# A helical minibinder against a DUF1987 protein

The surface this binder covers, on a DUF1987 domain-containing protein from a Bacteroidota bacterium, is mostly helical. One side carries a row of acidic side chains, the middle offers leucines and an alanine, and one end has an aromatic loop leading into a serine-rich stretch. All structures and outcomes here are computed predictions, not experimental measurements.

Target sequence: MNETLFIESTEFTPEIIFNLSQRKLLFKGVSRPEDVIKFYQPAIQWLKDLEQKIRTQADMRYSIPSLHVEFRMSYFNSASSKMLLEILQILRQIREMGVEILIDWYYDANDEAMYEDGMDLSDAVDIPFTYHPIPS

Starting binder: DDDEREELIREILRLARELIELLLEAVRAARDPDLSPEERRELLAVVKLEVRQYAREIRFLMEEMAERQ

Predicted structure:
């Protein structure tokens, strides 16, 4: 598997940066892709490959004690929320194998709906999030 | 713009149909006697999220349609 994934943002799709050596995953921006399954498939596959690697390589779990996941989304539609749920479910599986999953949810302080979205996603996958309101 | 209005109407109806299907699936799952309390909480969280997303999208399209009278 590749140690990095980089997807440049567009008007309709978020920036996605996964860096295994730094144990950091980032989702940032707007998500309303024309083909949501096609857009998210590389990120989903990258995480599935990581899960399989941890499951099959006895030493891998000790080299990845934690993953830090940042969500800096300004908007996402219902189709994207289903993909984010699938991503979070894979992260839940990785967490069950002993990897600490640290999820930081950044949202505009005036966007109560985005805050509520984070709380519902957290409840849906049973992973606690840390919430960061951004002023202005 | 009659074409644009008709397209917006079709999209609103598609989203409403999807929302109805979500709710029907949620009711069928909630009636499953084997669901644990944890599974029920997770189901509720998914339903709340998706209903909010569908409502937001439908409202946006309705506002856009009203502007194109």
């Amino acid at each position: 598997m590749n140690e990095t994934l980089f997807i440049e943002s567009t008007e309709f799709t978020p920036e996605i940066i996964f860096n295994l050596s730094q144990r950091k995953l980032l989702f940032k921006g707007v998500s309303r892709p024309e083909d949501v399954i096609k857009f998210y498939q590389p990120a989903i596959q990258w995480l599935k490959d990581l899960e399989q690697k941890i499951r099959t390589q006895a030493d891998m779990r000790y080299s990845i004690p934690s993953l830090h996941v940042e969500f800096r989304m300004s908007y996402f539609n219902s189709a994207s929320s289903k993909m984010l749920l699938e991503i979070l479910q894979i992260l839940r599986q990785i967490r069950e194998m002993g990897v600490e999953i640290l999820i930081d949810w950044y949202y505009d302080a005036n966007d109560e709906a985005m805050y509520e979205d984070g709380m519902d996603l957290s409840d849906a996958v049973d992973i606690p999030f840390t919430y960061h309101p951004i002023p202005s | 713009d009659d074409d644009e209005r008709e397209e917006l109407i079709r999209e609103i109806l598609r989203l409403a149909r999807e929302l109805i299907e979500l709710l029907l699936e949620a009711v069928r799952a909630a009636r499953d006697p084997d669901l644990s309390p944890e599974e029920r909480r997770e189901l509720l969280a998914v339903v709340k999220l998706e209903v909010r997303q569908y409502a937001r999208e439908i409202r946006f399209l309705m506002e856009e349609m009203a502007e194109r009278q």

The binder lays its second helix across this surface, and the starting design is the first running best. Residues numbered 75 or higher below belong to the target, and the rest to the binder.

## Trial 1: A45L

A45L, within the binding helix, disfavors predicted binding. The binder's A45 sits against target D120, D123 and A124, and with leucine there the binder has no reliable placement. The helix probably lies too close to the target here to accommodate the larger side chain.

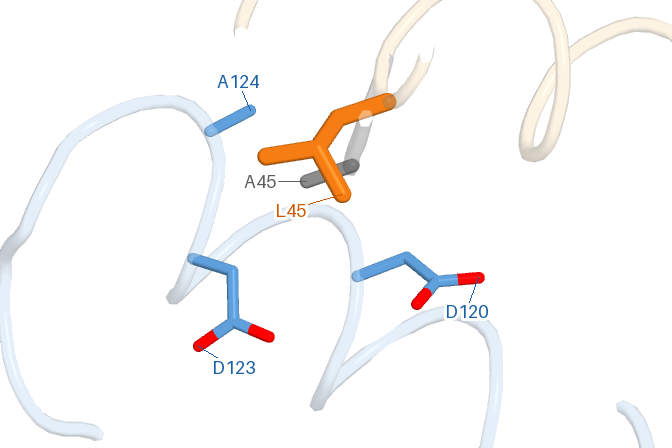
A45L beside target D120, D123 and A124, with the old side chain gray, the new one orange and target residues blue. The close-ups each come from a single predicted structure, whose polar contacts are dashed; only those that persist from model to model count as bonds in the text.

## Trial 2: A45L and R52K

A45L with R52K is a predicted regression from the running best. The binder's R52 touches target A113 and forms salt bridges with E116, D117 and D120. Lysine keeps the charge, but the complex is no longer modelled with confidence. Since A45L does that alone, we learn little about the lysine.

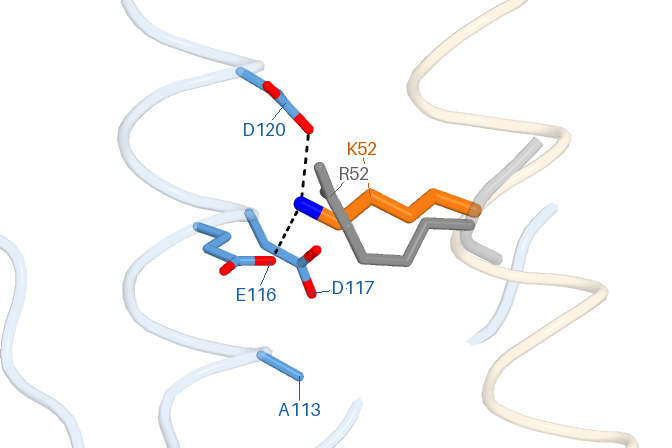
R52K with target A113, E116, D117 and D120.

## Trial 3: E50D and R52A

Under E50D and R52A, predicted affinity moves downward. The binder's E50 hydrogen-bonds to target S81 and rests against K82, and aspartate has less reach. Alanine at 52 removes the positive charge facing the acidic row. Either change could explain why the binder finds no definite position.

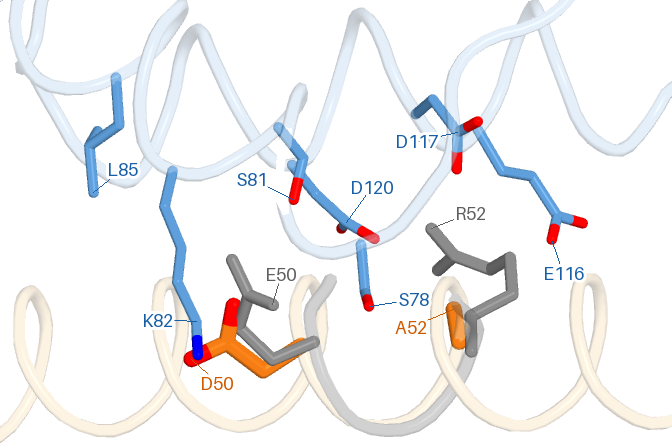
E50D and R52A with target S81, K82, E116, D117 and D120.

## Trial 4: E38W and R41N

Together, E38W and R41N disfavor binding in the prediction. Tryptophan removes a negative charge close to target D126, but asparagine gives up the charge that pairs R41 with D123 and D126. The docking becomes uncertain. The lost salt bridges are a plausible cause, though the bulky tryptophan may contribute.

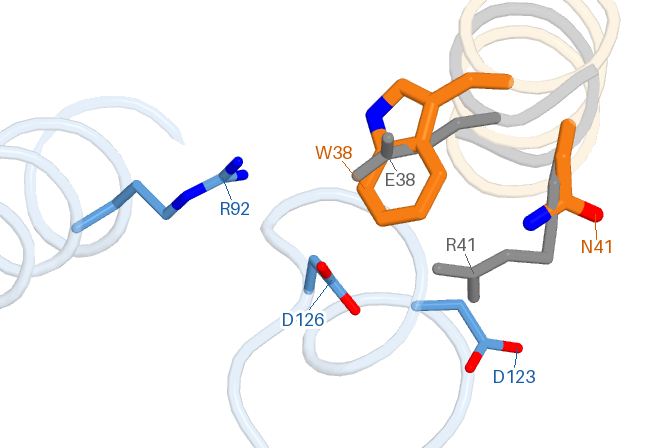
E38W and R41N near target R92, D123 and D126.

## Trial 5: R52N

R52N is computed to be a step back from the running best. Asparagine is short and neutral, so it cannot reproduce the arginine's salt bridges to target E116, D117 and D120, and no convincing complex emerges. As a lone replacement, it suggests that this position needs positive charge, reach or both.

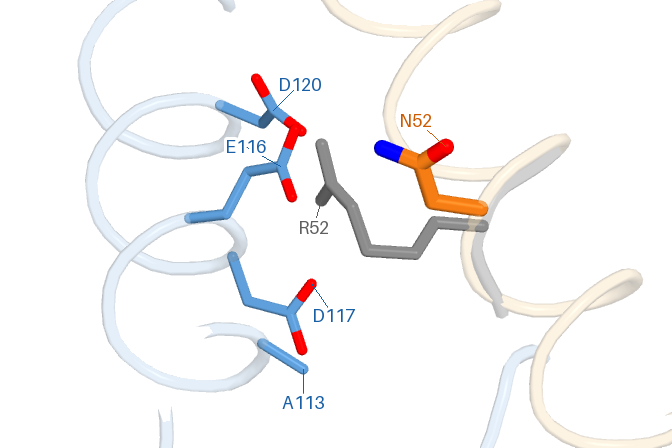
R52N with target A113, E116, D117 and D120.

## Trial 6: E42L and A45K

With E42L and A45K, expected affinity falls. Leucine cannot keep the salt bridge from the binder's E42 to target R92. Lysine at 45 would seem to complement target D120 and D123, yet the binding geometry becomes unreliable. Crowding at 45 would agree with trial 1, but the two effects are not separated.

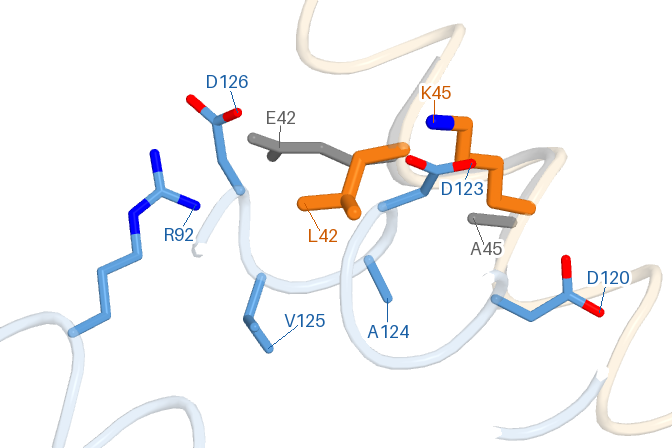
E42L and A45K laid onto the earlier design's pose, near target R92, D120, D123 and A124.

## Trial 7: R52H and R56Q

The replacements R52H and R56Q disfavor modelled binding. The binder's R56 lies against target Y75 and joins R52 in pairing with D117. Glutamine is neutral and histidine mostly so, which probably leaves this acidic patch without a partner. The binder cannot be placed with confidence, and the starting design remains the running best.

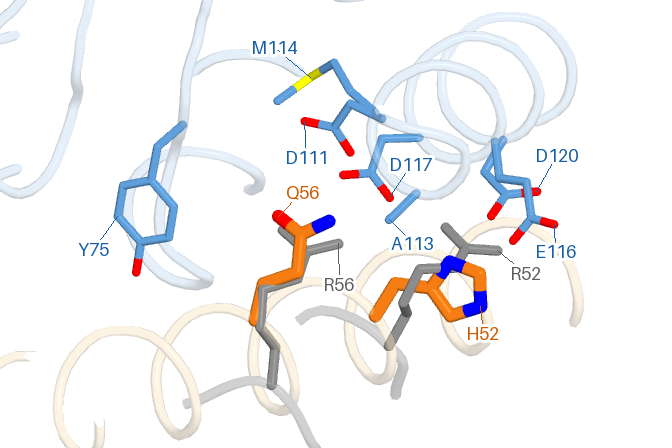
R52H and R56Q with target Y75, E116, D117 and D120.

## Trial 8: K48E and Q53M

K48E with Q53M gives essentially no predicted change from the running best, and neither is kept. Binder position 48 loses its salt bridge to target D120 and makes no lasting contact. Methionine at 53 gives up the glutamine's hydrogen bond to D117, but keeps F76 and S78 and also reaches N77 and S81. A gain may be cancelling a loss, or both may matter little.

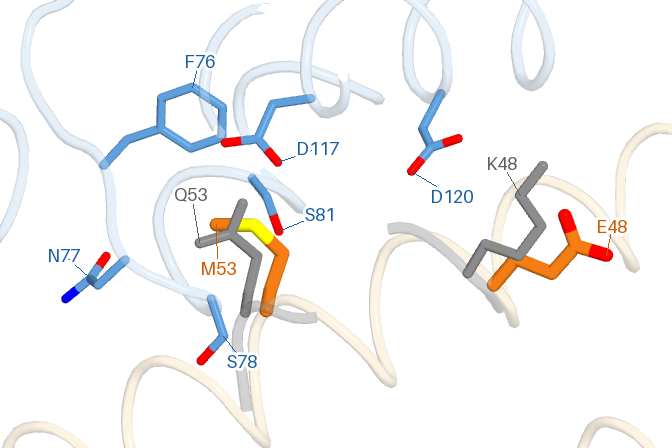
K48E and Q53M with target F76, N77, S78, S81, D117 and D120.

## Trial 9: E57D

Under E57D, predicted affinity moves upward, and this variant becomes the running best. The binder's E57 already touches target N77 and hydrogen-bonds to S78. Aspartate keeps both interactions and adds hydrogen bonds to Y75 and the S78 backbone. The shorter side chain seems to position its carboxylate better where the target's loop turns into a helix, a place where backbone amides are often free to donate.

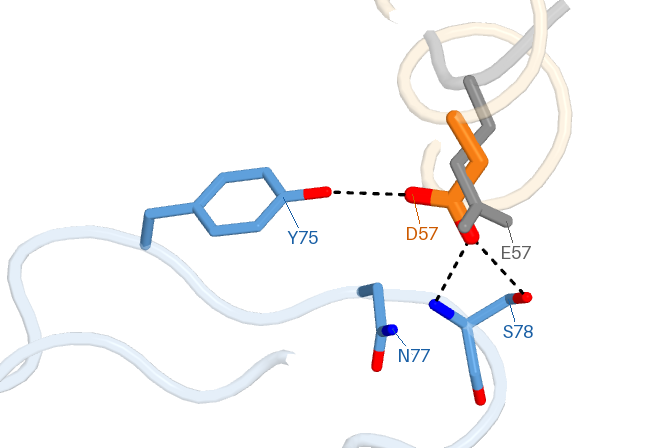
E57D with target Y75, N77 and S78.

## Trial 10: R52K and Q53M

R52K and Q53M, added to D57, strongly favor predicted binding, and both are carried forward. The binder's K52 keeps the salt bridges to target D117 and D120 while letting go of E116. M53 again trades the hydrogen bond to D117 for broader packing over F76, N77, S78 and S81, which suits a flexible, nonpolar side chain.

The neighbors adjust too. Binder E50 and Y54 gain packing against target L85 and K82 respectively, while E42 eases off A124, and A45 and K48 pack less against D120. Neither replacement can take the credit alone. Their earlier partners, A45L and K48E, may have masked a benefit, or the benefit may depend on this combination.

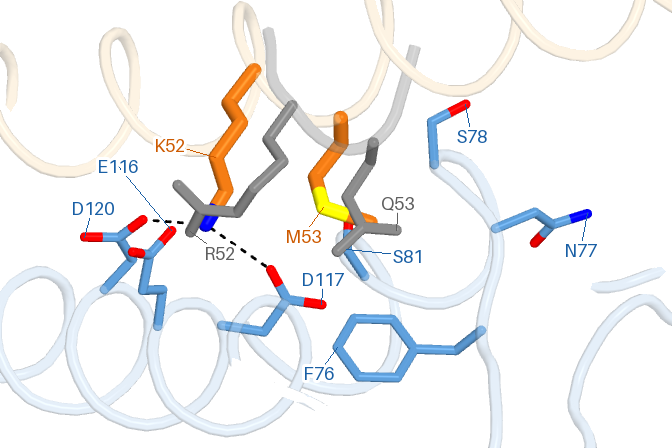
R52K and Q53M with target F76, N77, S78, S81, E116, D117 and D120.

## Trial 11: E50L and L61A

E50L with L61A is a predicted improvement on the running best, and both are kept. Leucine at binder position 50 gives up the hydrogen bond to target S81 and lies against K82 and L85, although Y54 loses its packing on K82. A nonpolar side chain plausibly suits L85 and the lysine's hydrocarbon stem. Position 61 has no persistent target contact before or after, so L50 is the likelier cause, though it is not tested alone.

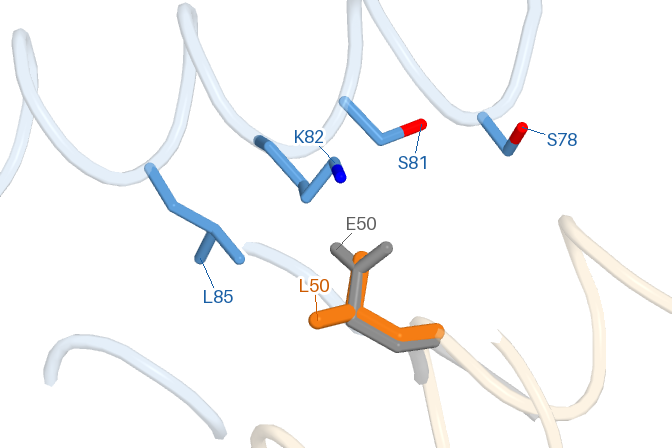
E50L with target S78, S81, K82 and L85.

## Trial 12: E6R

Under E6R, computed affinity hardly moves, and the replacement is not kept. Position 6 is on the binder's first helix, where neither side chain engages the target. That is presumably why reversing the charge matters so little.

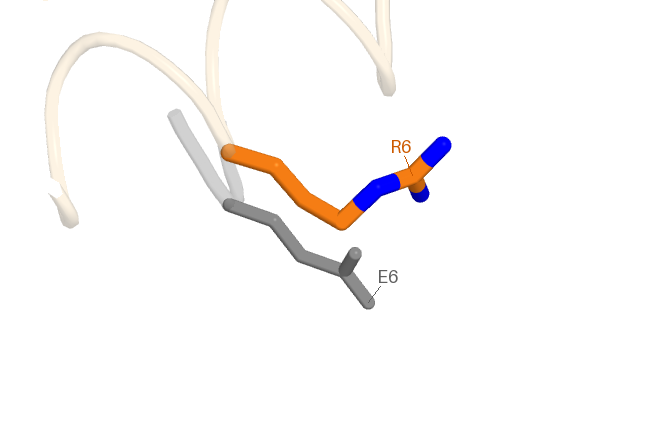
E6R, with no target residue near enough to be drawn.

## Trial 13: E7R and L49F

E7R and L49F have a roughly neutral influence on predicted binding, so the running best stands. Binder position 7 stays out of the interface. L49 nestles against target L85, D120 and L121, and phenylalanine keeps these while reaching S81. The hydrophobic center appears to have room for a ring without rewarding it.

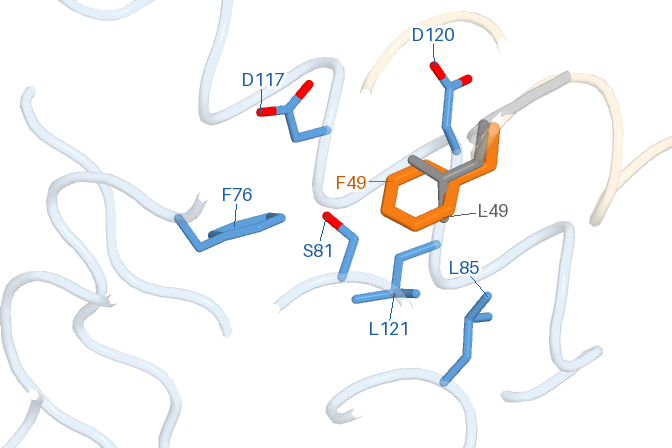
L49F with target S81, L85, D120 and L121.

## Trial 14: V46L and D57N

V46L with D57N is a large predicted regression from the running best. The binder's V46 touches target A124, and D57 hydrogen-bonds to S78, including its backbone. With both replaced, no dependable complex is found. Asparagine has nearly the shape of aspartate but lacks its charge and is a weaker acceptor, while leucine may crowd A124. Either could be responsible.

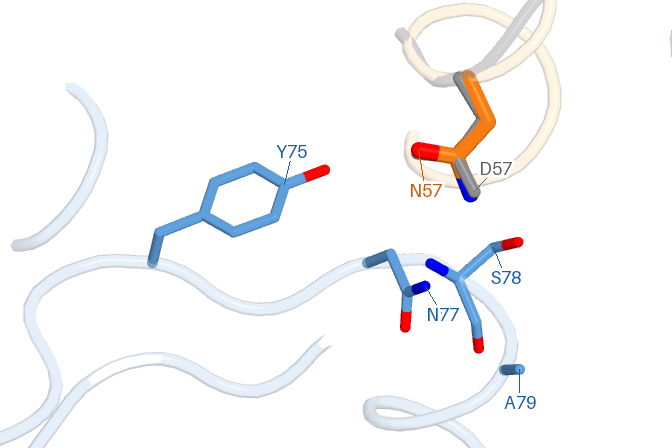
D57N laid onto the earlier design's pose, with target Y75, N77, S78 and A79.

## Trial 15: E38H and L49F

With E38H and L49F, predicted affinity stays about level, and neither is carried forward. Histidine removes the like charge near target D126 and hydrogen-bonds to R92, while F49 again adds S81. Elsewhere, binder L50 gains contact with S81, Y54 exchanges its hydrogen bond to K82 for packing, and E18 loses its salt bridge to K82. These gains and losses may simply balance.

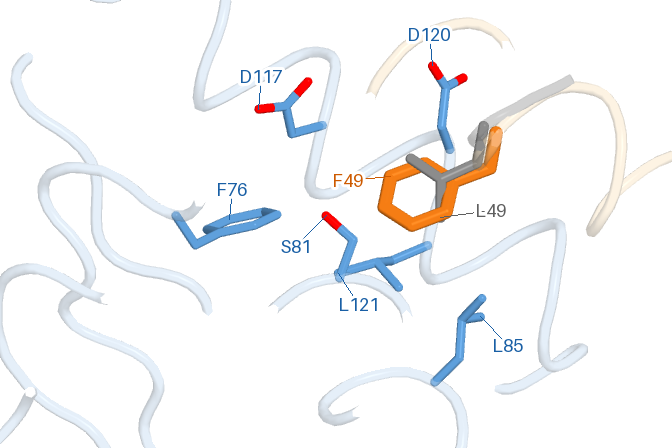
L49F among target F76, S81, L85, D120 and L121.

## Trial 16: E38P and R56Q

E38P and R56Q strongly disfavor predicted binding and are not kept. The binder still docks, but Q56 only grazes target Y75 and F76, whereas R56 forms a salt bridge with D117. Binder M53 also slips off S81, while Y54 gains packing on K82. The lost salt bridge is the likelier cause and would fit trial 7, although P38, which makes no stable target contact, could disturb the binder's helix.

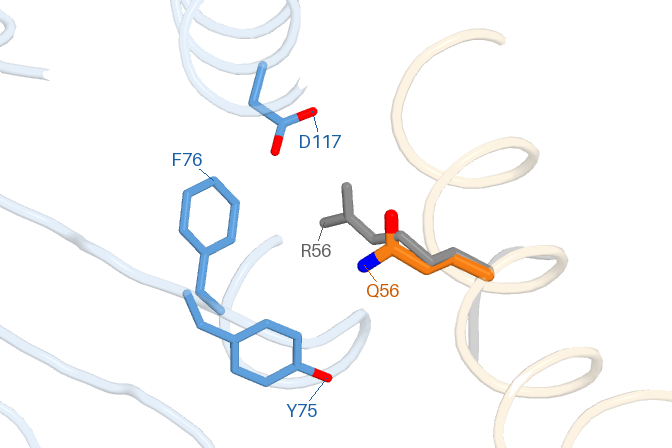
R56Q with target Y75, F76 and D117.

## The best design and what this target wants

The best design overall comes from trial 11. It carries E50L, R52K, Q53M, E57D and L61A, has a confidently modelled interface, and is predicted to bind far better than the start.

Final binder: DDDEREELIREILRLARELIELLLEAVRAARDPDLSPEERRELLAVVKLLVKMYARDIRFAMEEMAERQ

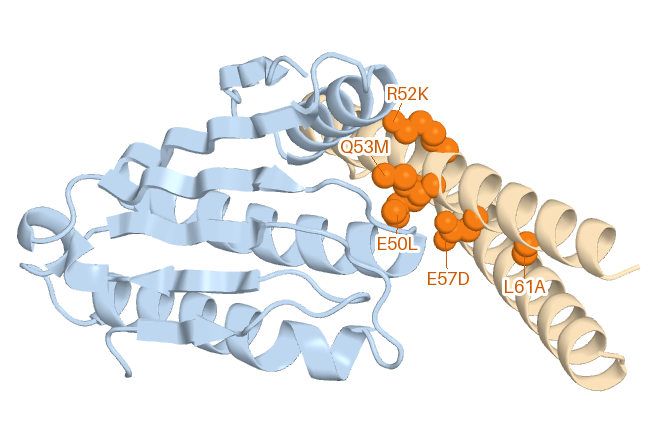
The whole final complex, with the target pale blue, the binder pale orange and the side chains that differ from the start as orange spheres.

The predictions favor a helix with a positive edge and a nonpolar center. Binder K48, K52 and R56 face target D117 and D120, with the evidence for a long, basic side chain clearest at 52, suggestive at 56 and weakest at 48. L49, L50 and M53 cover the surface around target F76, K82, L85 and L121, and phenylalanine is tolerated at 49. At 57 they favor aspartate, hydrogen-bonded to target S78 and its backbone, which is the only gain traced to a single replacement.

They disfavor bulk at binder position 45, where alanine fits closely, and the loss of positive charge at 52. Paired replacements also caution against enlarging V46 or neutralizing R41, E42, R56 or D57. Charge reversals at 6 and 7, away from the interface, bring no evident predicted benefit.